# A nanobody against Enhancer of rudimentary homolog from Naegleria

The target, Enhancer of rudimentary homolog: MSKGHSILLVQFEKSAQSRTYFDYESVSEMADGVCKLFERSLKKINSSKSKVQYSVADLHDWIDRLTDITCLTFKDAAYIPHDRDWIKKTVYNHLKKTVEKANKSNNNNN

The starting nanobody, numbered sequentially along its chain: QVQLVESGGGPVEAGGSLRLSCAASGRDASFYNYAWFRQAPGKEREFLSVLRWTTGTSSIADSVKGRFTMSRDPAKITVYLQMNGLKPEDTAVYYCAAIAFFRFSDSPRPSDMDDWGQGTQVTVSS

Backbone model:
């Protein structure tokens, strides 16, 4: 079994019909997936307005507006449940590492 | 996009109180913040209050601070404007409006709003 395999459980709206899940090969891919869902939501909501830059605070606000969100990560032959706050921290740390990697790449090219 | 229906307007005596309601509906209603504006005849729409949906925290325009308060009912995506100490100058059409959560401002302009209700008339007599 792949360590860090992740199942993201999401309820977007009050209706139970909006429940769905996504699976990812790693926690890092799960974090990217959350960012993609957020970006899709922004595009739908902001379709008639000028382009808007967003922050981690906006991403966290979006996560807080979801009716429910939970992540299950595979570790030691079992799936460990993680709550909304863990997901917010995980996505923040992922974005921070992505920025650090990009800065290091730019320095190496210069 | 959200649909907004205001209610609770009508005639009221000077010094009286009135509570306006705005029911929001639509698949994305929880991804907006909500505001109250008003428009007196011959005047531009005036900002009154905006509420951040997730926290229920509101900002109130200085012109009505101390008299008007904004609140919410998270169970039914409804916001309220409680108006106390009403004056004839408060006579206007009152509008509920919605703004996408990532464009929140403590004092949004009418042009910043994404969706508008039809408005409810408040008439304050002496």
């Amino acid at each position: 079994m792949s360590k860090g395999h992740s199942i993201l459980l999401v309820q977007f709206e009050k209706s139970a019909q909006s429940r769905t899940y996504f699976d990812y090969e790693s926690v890092s891919e799960m974090a990217d997936g959350v960012c993609k869902l957020f970006e899709r939501s922004l595009k739908k909501i902001n379709s008639s307005k000028s382009k808007v830059q967003y922050s981690v605070a906006d991403l966290h606000d979006w996560i807080d507006r979801l009716t429910d969100i939970t992540c299950l990560t595979f570790k030691d032959a079992a799936y460990i449940p993680h709550d909304r706050d863990w997901i917010k921290k995980t996505v923040y740390n992922h974005l921070k590492k992505t920025v650090e990697k990009a800065n290091k790449s730019n320095n190496n090219n210069n | 996009q959200v649909q907004l229906v205001e209610s609770g307007g009508g005639p009221v005596e000077a010094g009286g109180s009135l509570r306006l309601s705005c029911a929001a509906s639509g698949r994305d209603a929880s991804f907006y913040n909500y505001a109250w504006f008003r428009q007196a005849p011959g005047k531009e729409r005036e900002f009154l209050s905006v509420l951040r949906w997730t926290t229920g925290t509101s900002s109130i325009a200085d012109s009505v601070k101390g008299r008007f308060t904004m609140s919410r009912d998270p169970a039914k995506i409804t916001v309220y404007l409680q108006m106390n100490g009403l004056k004839p100058e408060d006579t206007a059409v009152y509008y509920c409006a919605a703004i996408a959560f990532f464009r929140f401002s403590d004092s949004p302009r009418p042009s910043d709003m994404d969706d508008w209700g039809q408005g409810t008339q408040v008439t304050v007599s002496s």

The target's site combined helical hydrophobic residues (Leu42, Ile45, Trp62) with polar and charged neighbours (Asn46, Asp58, Asp61, Arg65), bordered by loops bearing Glu13 and Lys49. All three nanobody CDR loops reached it. Every structure here was computed, as was each judgement of whether an edit helped or hurt binding; nothing was measured.

## CDR3 against the helices

The first trial changed phenylalanine 101 to methionine, making the binder likely far looser than the starting design. The ring had lain against the target's Phe38, Leu42, Asp58, Asp61, Trp62 and Arg65. The variant could not be placed reliably, perhaps because a flexible chain could not replace that broad, rigid face.

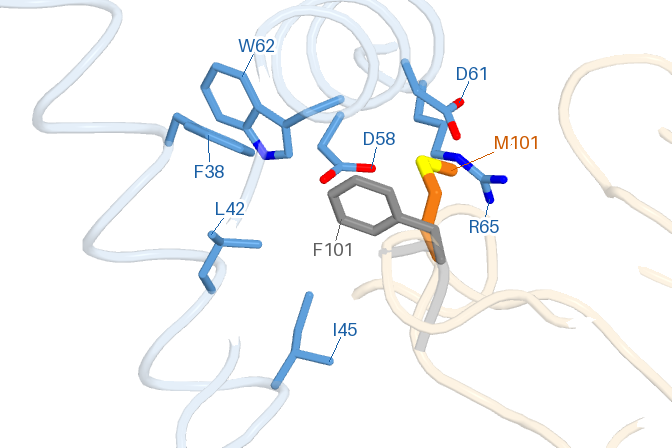
Phenylalanine 101 to methionine, overlaid on the earlier pose near Leu42, Trp62 and Arg65, with the old side chain gray, the new orange and target residues blue. In every panel, a dashed line is a polar contact in that particular model; the text goes by what most predictions agree on, which may be fewer bonds.

Changing phenylalanine 101 to glutamine was predicted to destabilize the complex severely. Again no dependable pose emerged. With both a nonpolar and a polar chain failing, the aromatic ring itself seemed important.

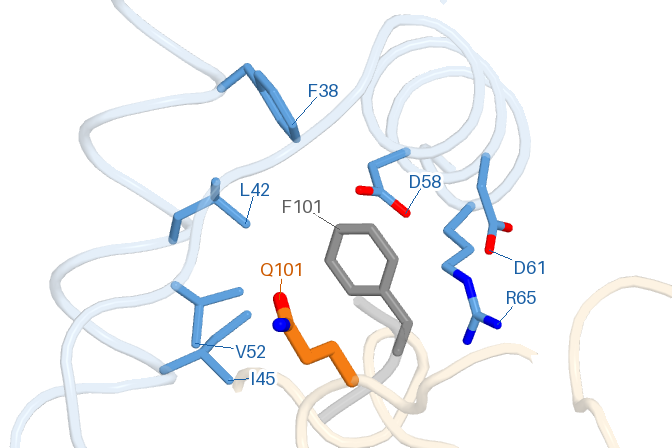
Phenylalanine 101 to glutamine, overlaid on the earlier pose near target Phe38, Leu42 and Arg65.

## Around target Ile45, Asn46 and Arg65

The tyrosine 32 to isoleucine variant showed greatly reduced predicted binding. This CDR1 tyrosine had rested on target Ile45 while its backbone hydrogen-bonded to Arg65. Isoleucine left the pose uncertain; its branched shape may have suited the loop poorly.

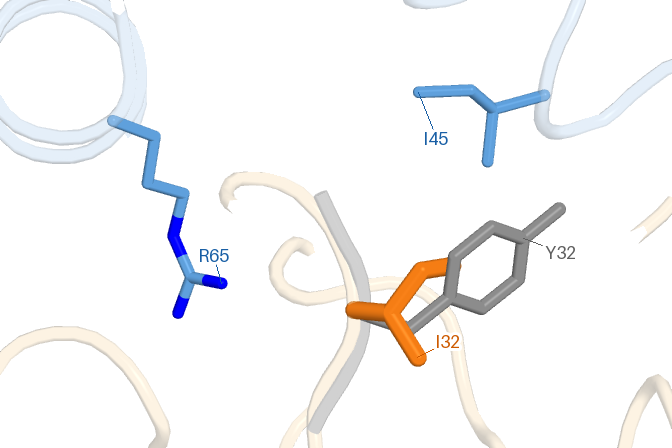
Tyrosine 32 to isoleucine, overlaid on the earlier pose near target Ile45 and Arg65.

When asparagine 33 was changed to serine, modelled binding weakened sharply. The CDR1 asparagine had hydrogen-bonded to target Arg65. Serine, which yielded no trustworthy pose, was possibly too short to reach it.

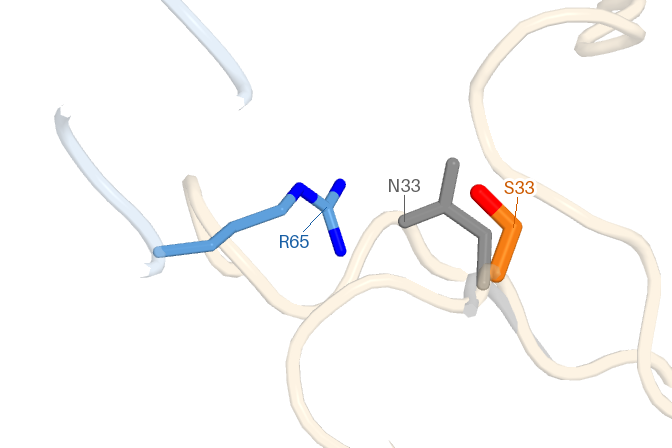
Asparagine 33 to serine, overlaid on the earlier pose near target Arg65.

The predicted effect of asparagine 33 to tyrosine was a large reduction in binding. This complex too was unresolved. A long ring probably could not put its oxygen where asparagine had met target Arg65.

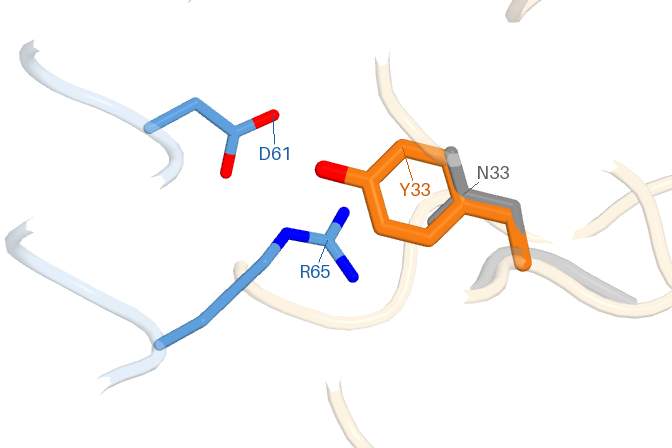
Asparagine 33 to tyrosine, overlaid on the earlier pose near target Asp61 and Arg65.

Arginine 103 to leucine, in CDR3, left the binder likely much looser. Arginine had hydrogen-bonded to target Asn46 and leaned on Lys49. Leucine's side chain cannot form hydrogen bonds, which may explain why no convincing pose was found.

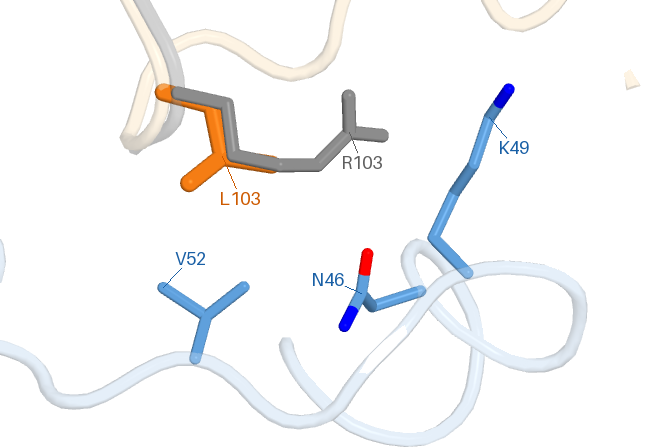
Arginine 103 to leucine, overlaid on the earlier pose near target Asn46 and Lys49.

## CDR1 and CDR2 beside target Arg65

Serine 30 to asparagine was predicted to stabilize the complex. Serine had bonded to target Arg65 only through its own backbone. Asparagine kept that bond and added hydrogen bonds to the backbones of target Phe12 and Arg65, apparently outweighing the lost contact between binder Phe101 and target Phe38. This variant became the working design.

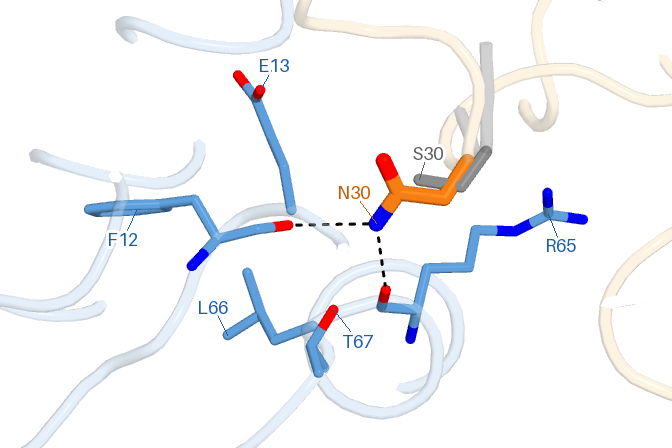
Serine 30 to asparagine, with target Phe12, Arg65 and Leu66.

The phenylalanine 31 to tyrosine variant showed far poorer computed binding than the working design. The ring had nestled among the target's Ile45, Trp62, Arg65 and Leu66. The variant had no reliable placement, suggesting that this largely hydrophobic niche could not accommodate a hydroxyl.

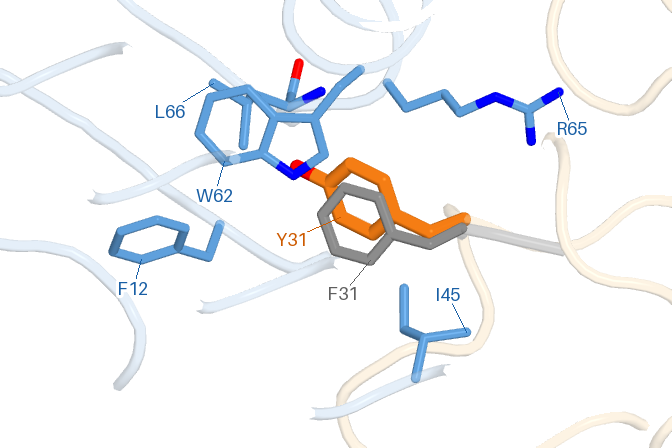
Phenylalanine 31 to tyrosine, overlaid on the earlier pose near target Ile45, Trp62 and Leu66.

When threonine 54 to arginine was introduced in CDR2, predicted binding fell steeply. Threonine had simply touched target Arg65. Arginine kept that contact, reached Asp64 and formed a salt bridge with Asp61, so the contacts did not explain the loss. Extra positive charge near target Arg65 was one possible cost.

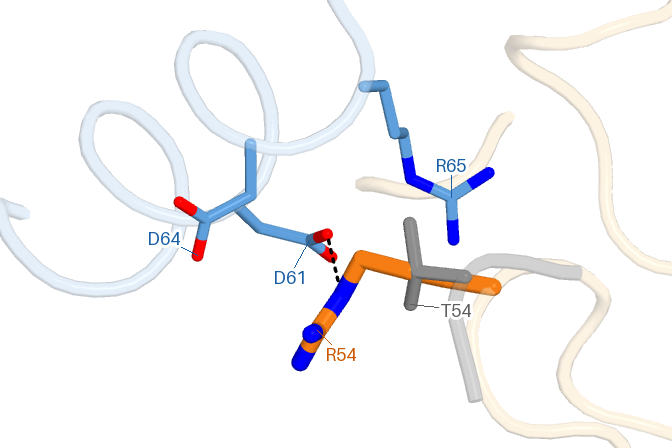
Threonine 54 to arginine, with target Asp61, Asp64 and Arg65.

The effect of tyrosine 32 to tryptophan was a reduction in predicted binding. Tryptophan preserved the contact with target Ile45 and the backbone bond to Arg65. Binder Phe101 gained contacts with target Phe38 and Ile45, while binder Arg27 lost target Glu13. No clear cause emerged, but neither replacement had matched tyrosine.

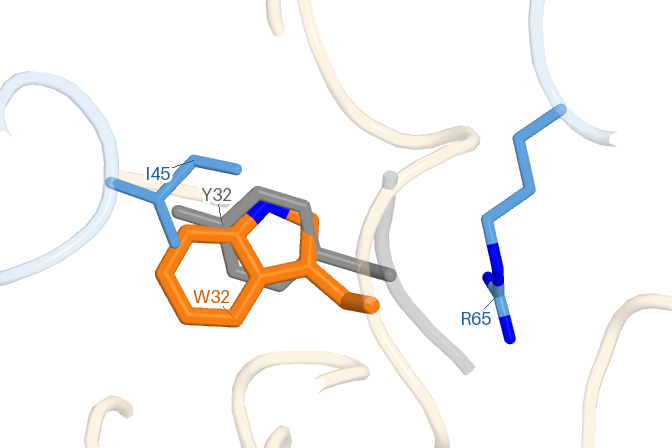
Tyrosine 32 to tryptophan, with target Ile45 and Arg65.

Arginine 52 to glutamate, in CDR2, made the binder likely far looser. Arginine had formed a salt bridge with target Asp61 despite lying near the like charge of Arg65. The new pose was indeterminate; reversing the charge presumably turned that bridge into repulsion.

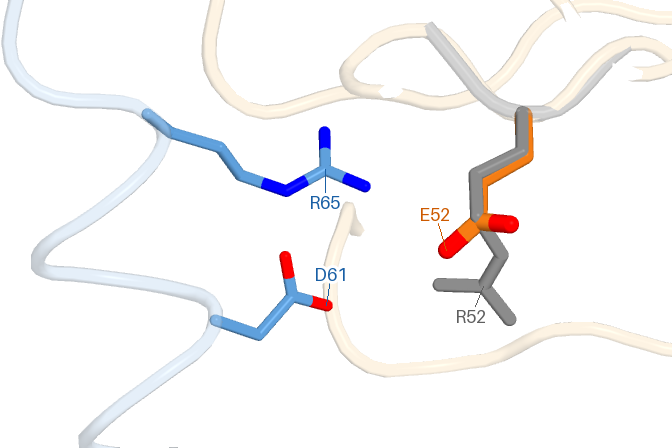
Arginine 52 to glutamate, overlaid on the earlier pose near target Asp61 and Arg65.

## CDR3 near target Asn46 and Lys49

Phenylalanine 102 to asparagine stabilized the modelled complex. The ring had contacted the target's Leu42, Ile45, Asn46 and Val52. Asparagine touched Leu42 and Asp58 and hydrogen-bonded to Asn46, while binder Phe101 gained target Phe38 and Ile45. A small amide seemingly supplied a polar partner and gave its neighbour room. The edit joined the working design.

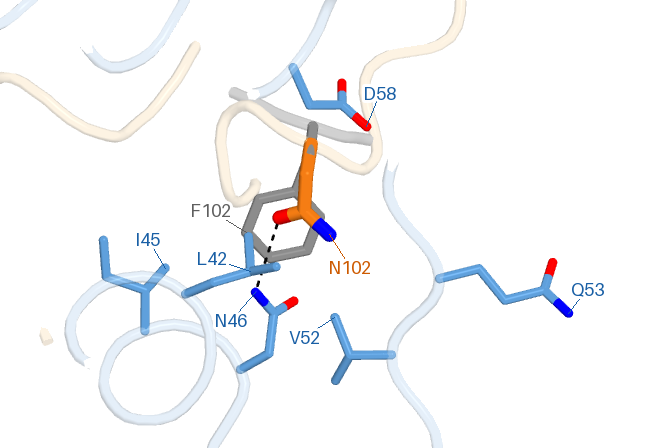
Phenylalanine 102 to asparagine, with target Leu42, Asn46 and Asp58.

The aspartate 114 to asparagine variant showed much weaker predicted binding. Aspartate had only grazed target Ser48 and Lys49; asparagine grazed Ile45 instead, and binder Arg103 lost contact with Lys49. Such faint contacts hardly explained the drop, though the negative charge may have attracted that lysine or steadied CDR3.

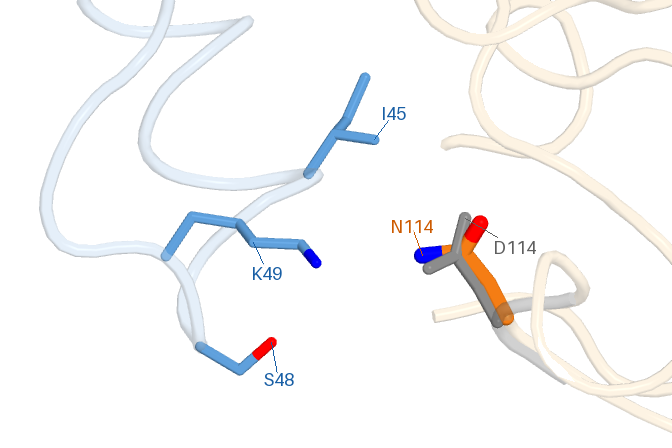
Aspartate 114 to asparagine, with target Ile45, Ser48 and Lys49.

## Target Arg65, Asn46 and their neighbours

When threonine 54 to arginine was tried in the updated working design, computed binding weakened. Where threonine had touched only target Arg65, arginine also bridged to Asp61 and Asp64, but brought its charge close to Arg65. Binder Ala100 gained target Ile45, while binder Asn30 lost both bonds to the target's backbone. The new salt bridges apparently did not repay the disturbance.

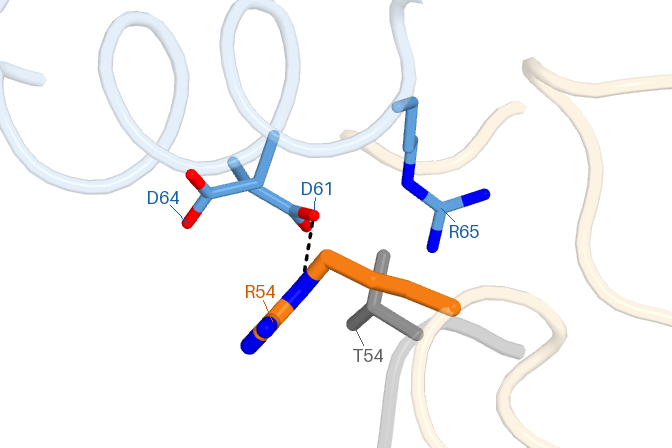
Threonine 54 to arginine in the updated design, with target Asp61, Asp64 and Arg65.

The predicted effect of asparagine 102 to lysine was a large loss of binding. Lysine kept contact with target Leu42 and Asp58 and reached Tyr54, but gave up the hydrogen bond to Asn46. Binder Arg27, Asn30 and Phe101 lost their links to target Glu13, Phe12 and Asp58, respectively, suggesting that the long chain unsettled the wider interface.

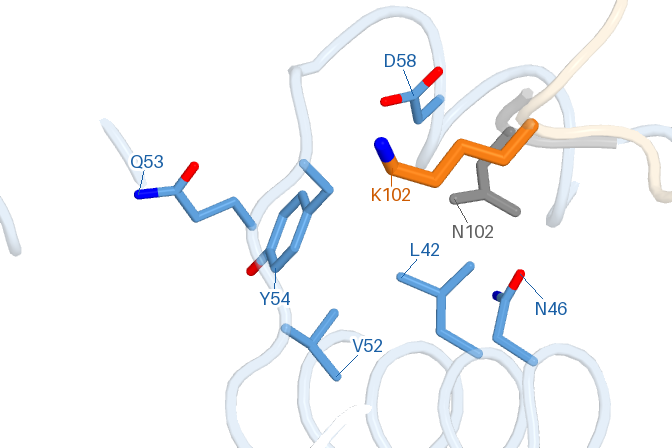
Asparagine 102 to lysine, with target Leu42, Asn46, Tyr54 and Asp58.

Asparagine 33 to aspartate made the binder likely tighter. The hydrogen bond to target Arg65 became a salt bridge. Binder Ala100 gained target Ile45, while binder Arg27 and Phe101 lost target Glu13 and Phe38, respectively. Unlike serine or tyrosine, aspartate retained asparagine's shape and added a complementary charge, the probable source of the gain. This edit was carried forward.

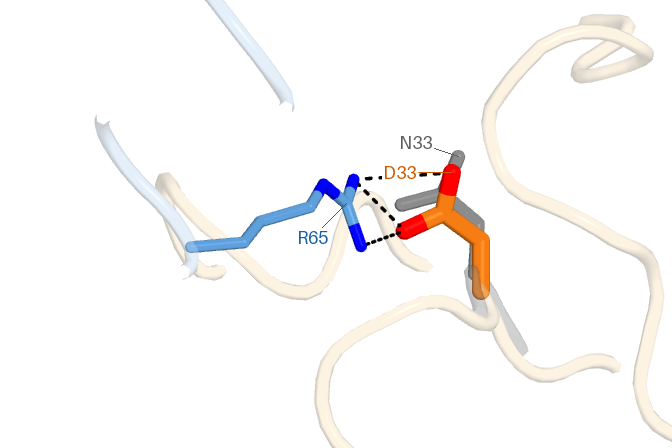
Asparagine 33 to aspartate, with target Arg65.

Asparagine 102 to leucine was predicted to destabilize the complex. Leucine lay against target Leu42, Val52 and Asp58, but both position 102 and binder Arg103 lost their hydrogen bonds to Asn46. Other contacts shifted too, with binder Asp28 approaching the like charge of target Glu13. As with phenylalanine and lysine, wider packing seemed a poor substitute for the amide's bond.

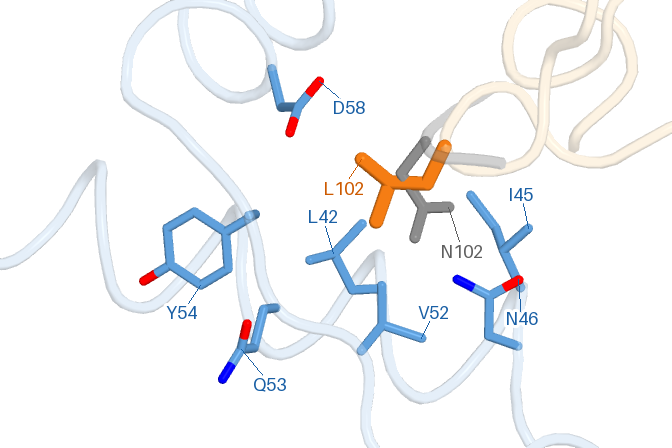
Asparagine 102 to leucine, with target Leu42, Asn46, Val52 and Asp58.

## What the site wanted from a binder

The best design combined serine 30 to asparagine, phenylalanine 102 to asparagine and asparagine 33 to aspartate. It was predicted to bind far better than the start, through a confidently modelled interface.

Its sequence: QVQLVESGGGPVEAGGSLRLSCAASGRDANFYDYAWFRQAPGKEREFLSVLRWTTGTSSIADSVKGRFTMSRDPAKITVYLQMNGLKPEDTAVYYCAAIAFNRFSDSPRPSDMDDWGQGTQVTVSS

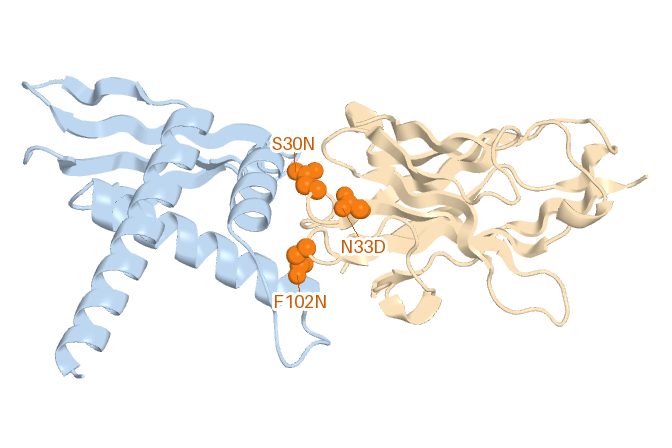
The final complex, with the target pale blue, the binder pale orange and the side chains that differ from the start as orange spheres.

The predictions favored phenylalanine at binder positions 31 and 101, against the target's hydrophobic patch around Ile45 and Trp62, with tyrosine at 32. Around this core they favored closely fitted polar groups: binder Asn30 for the backbone of target Phe12 and Arg65, Asp33 for target Arg65, Arg52 for target Asp61, and Asn102 and Arg103 for target Asn46. They also favored keeping binder Thr54 and Asp114, despite their modest contacts.

They disfavored replacing the core rings, even with close relatives, lengthening or shortening position 33, reversing the charge at 52, and placing arginine at 54. Beside target Asn46, they argued against trading hydrogen bonds for hydrophobic bulk or, at 102, for a long positive side chain.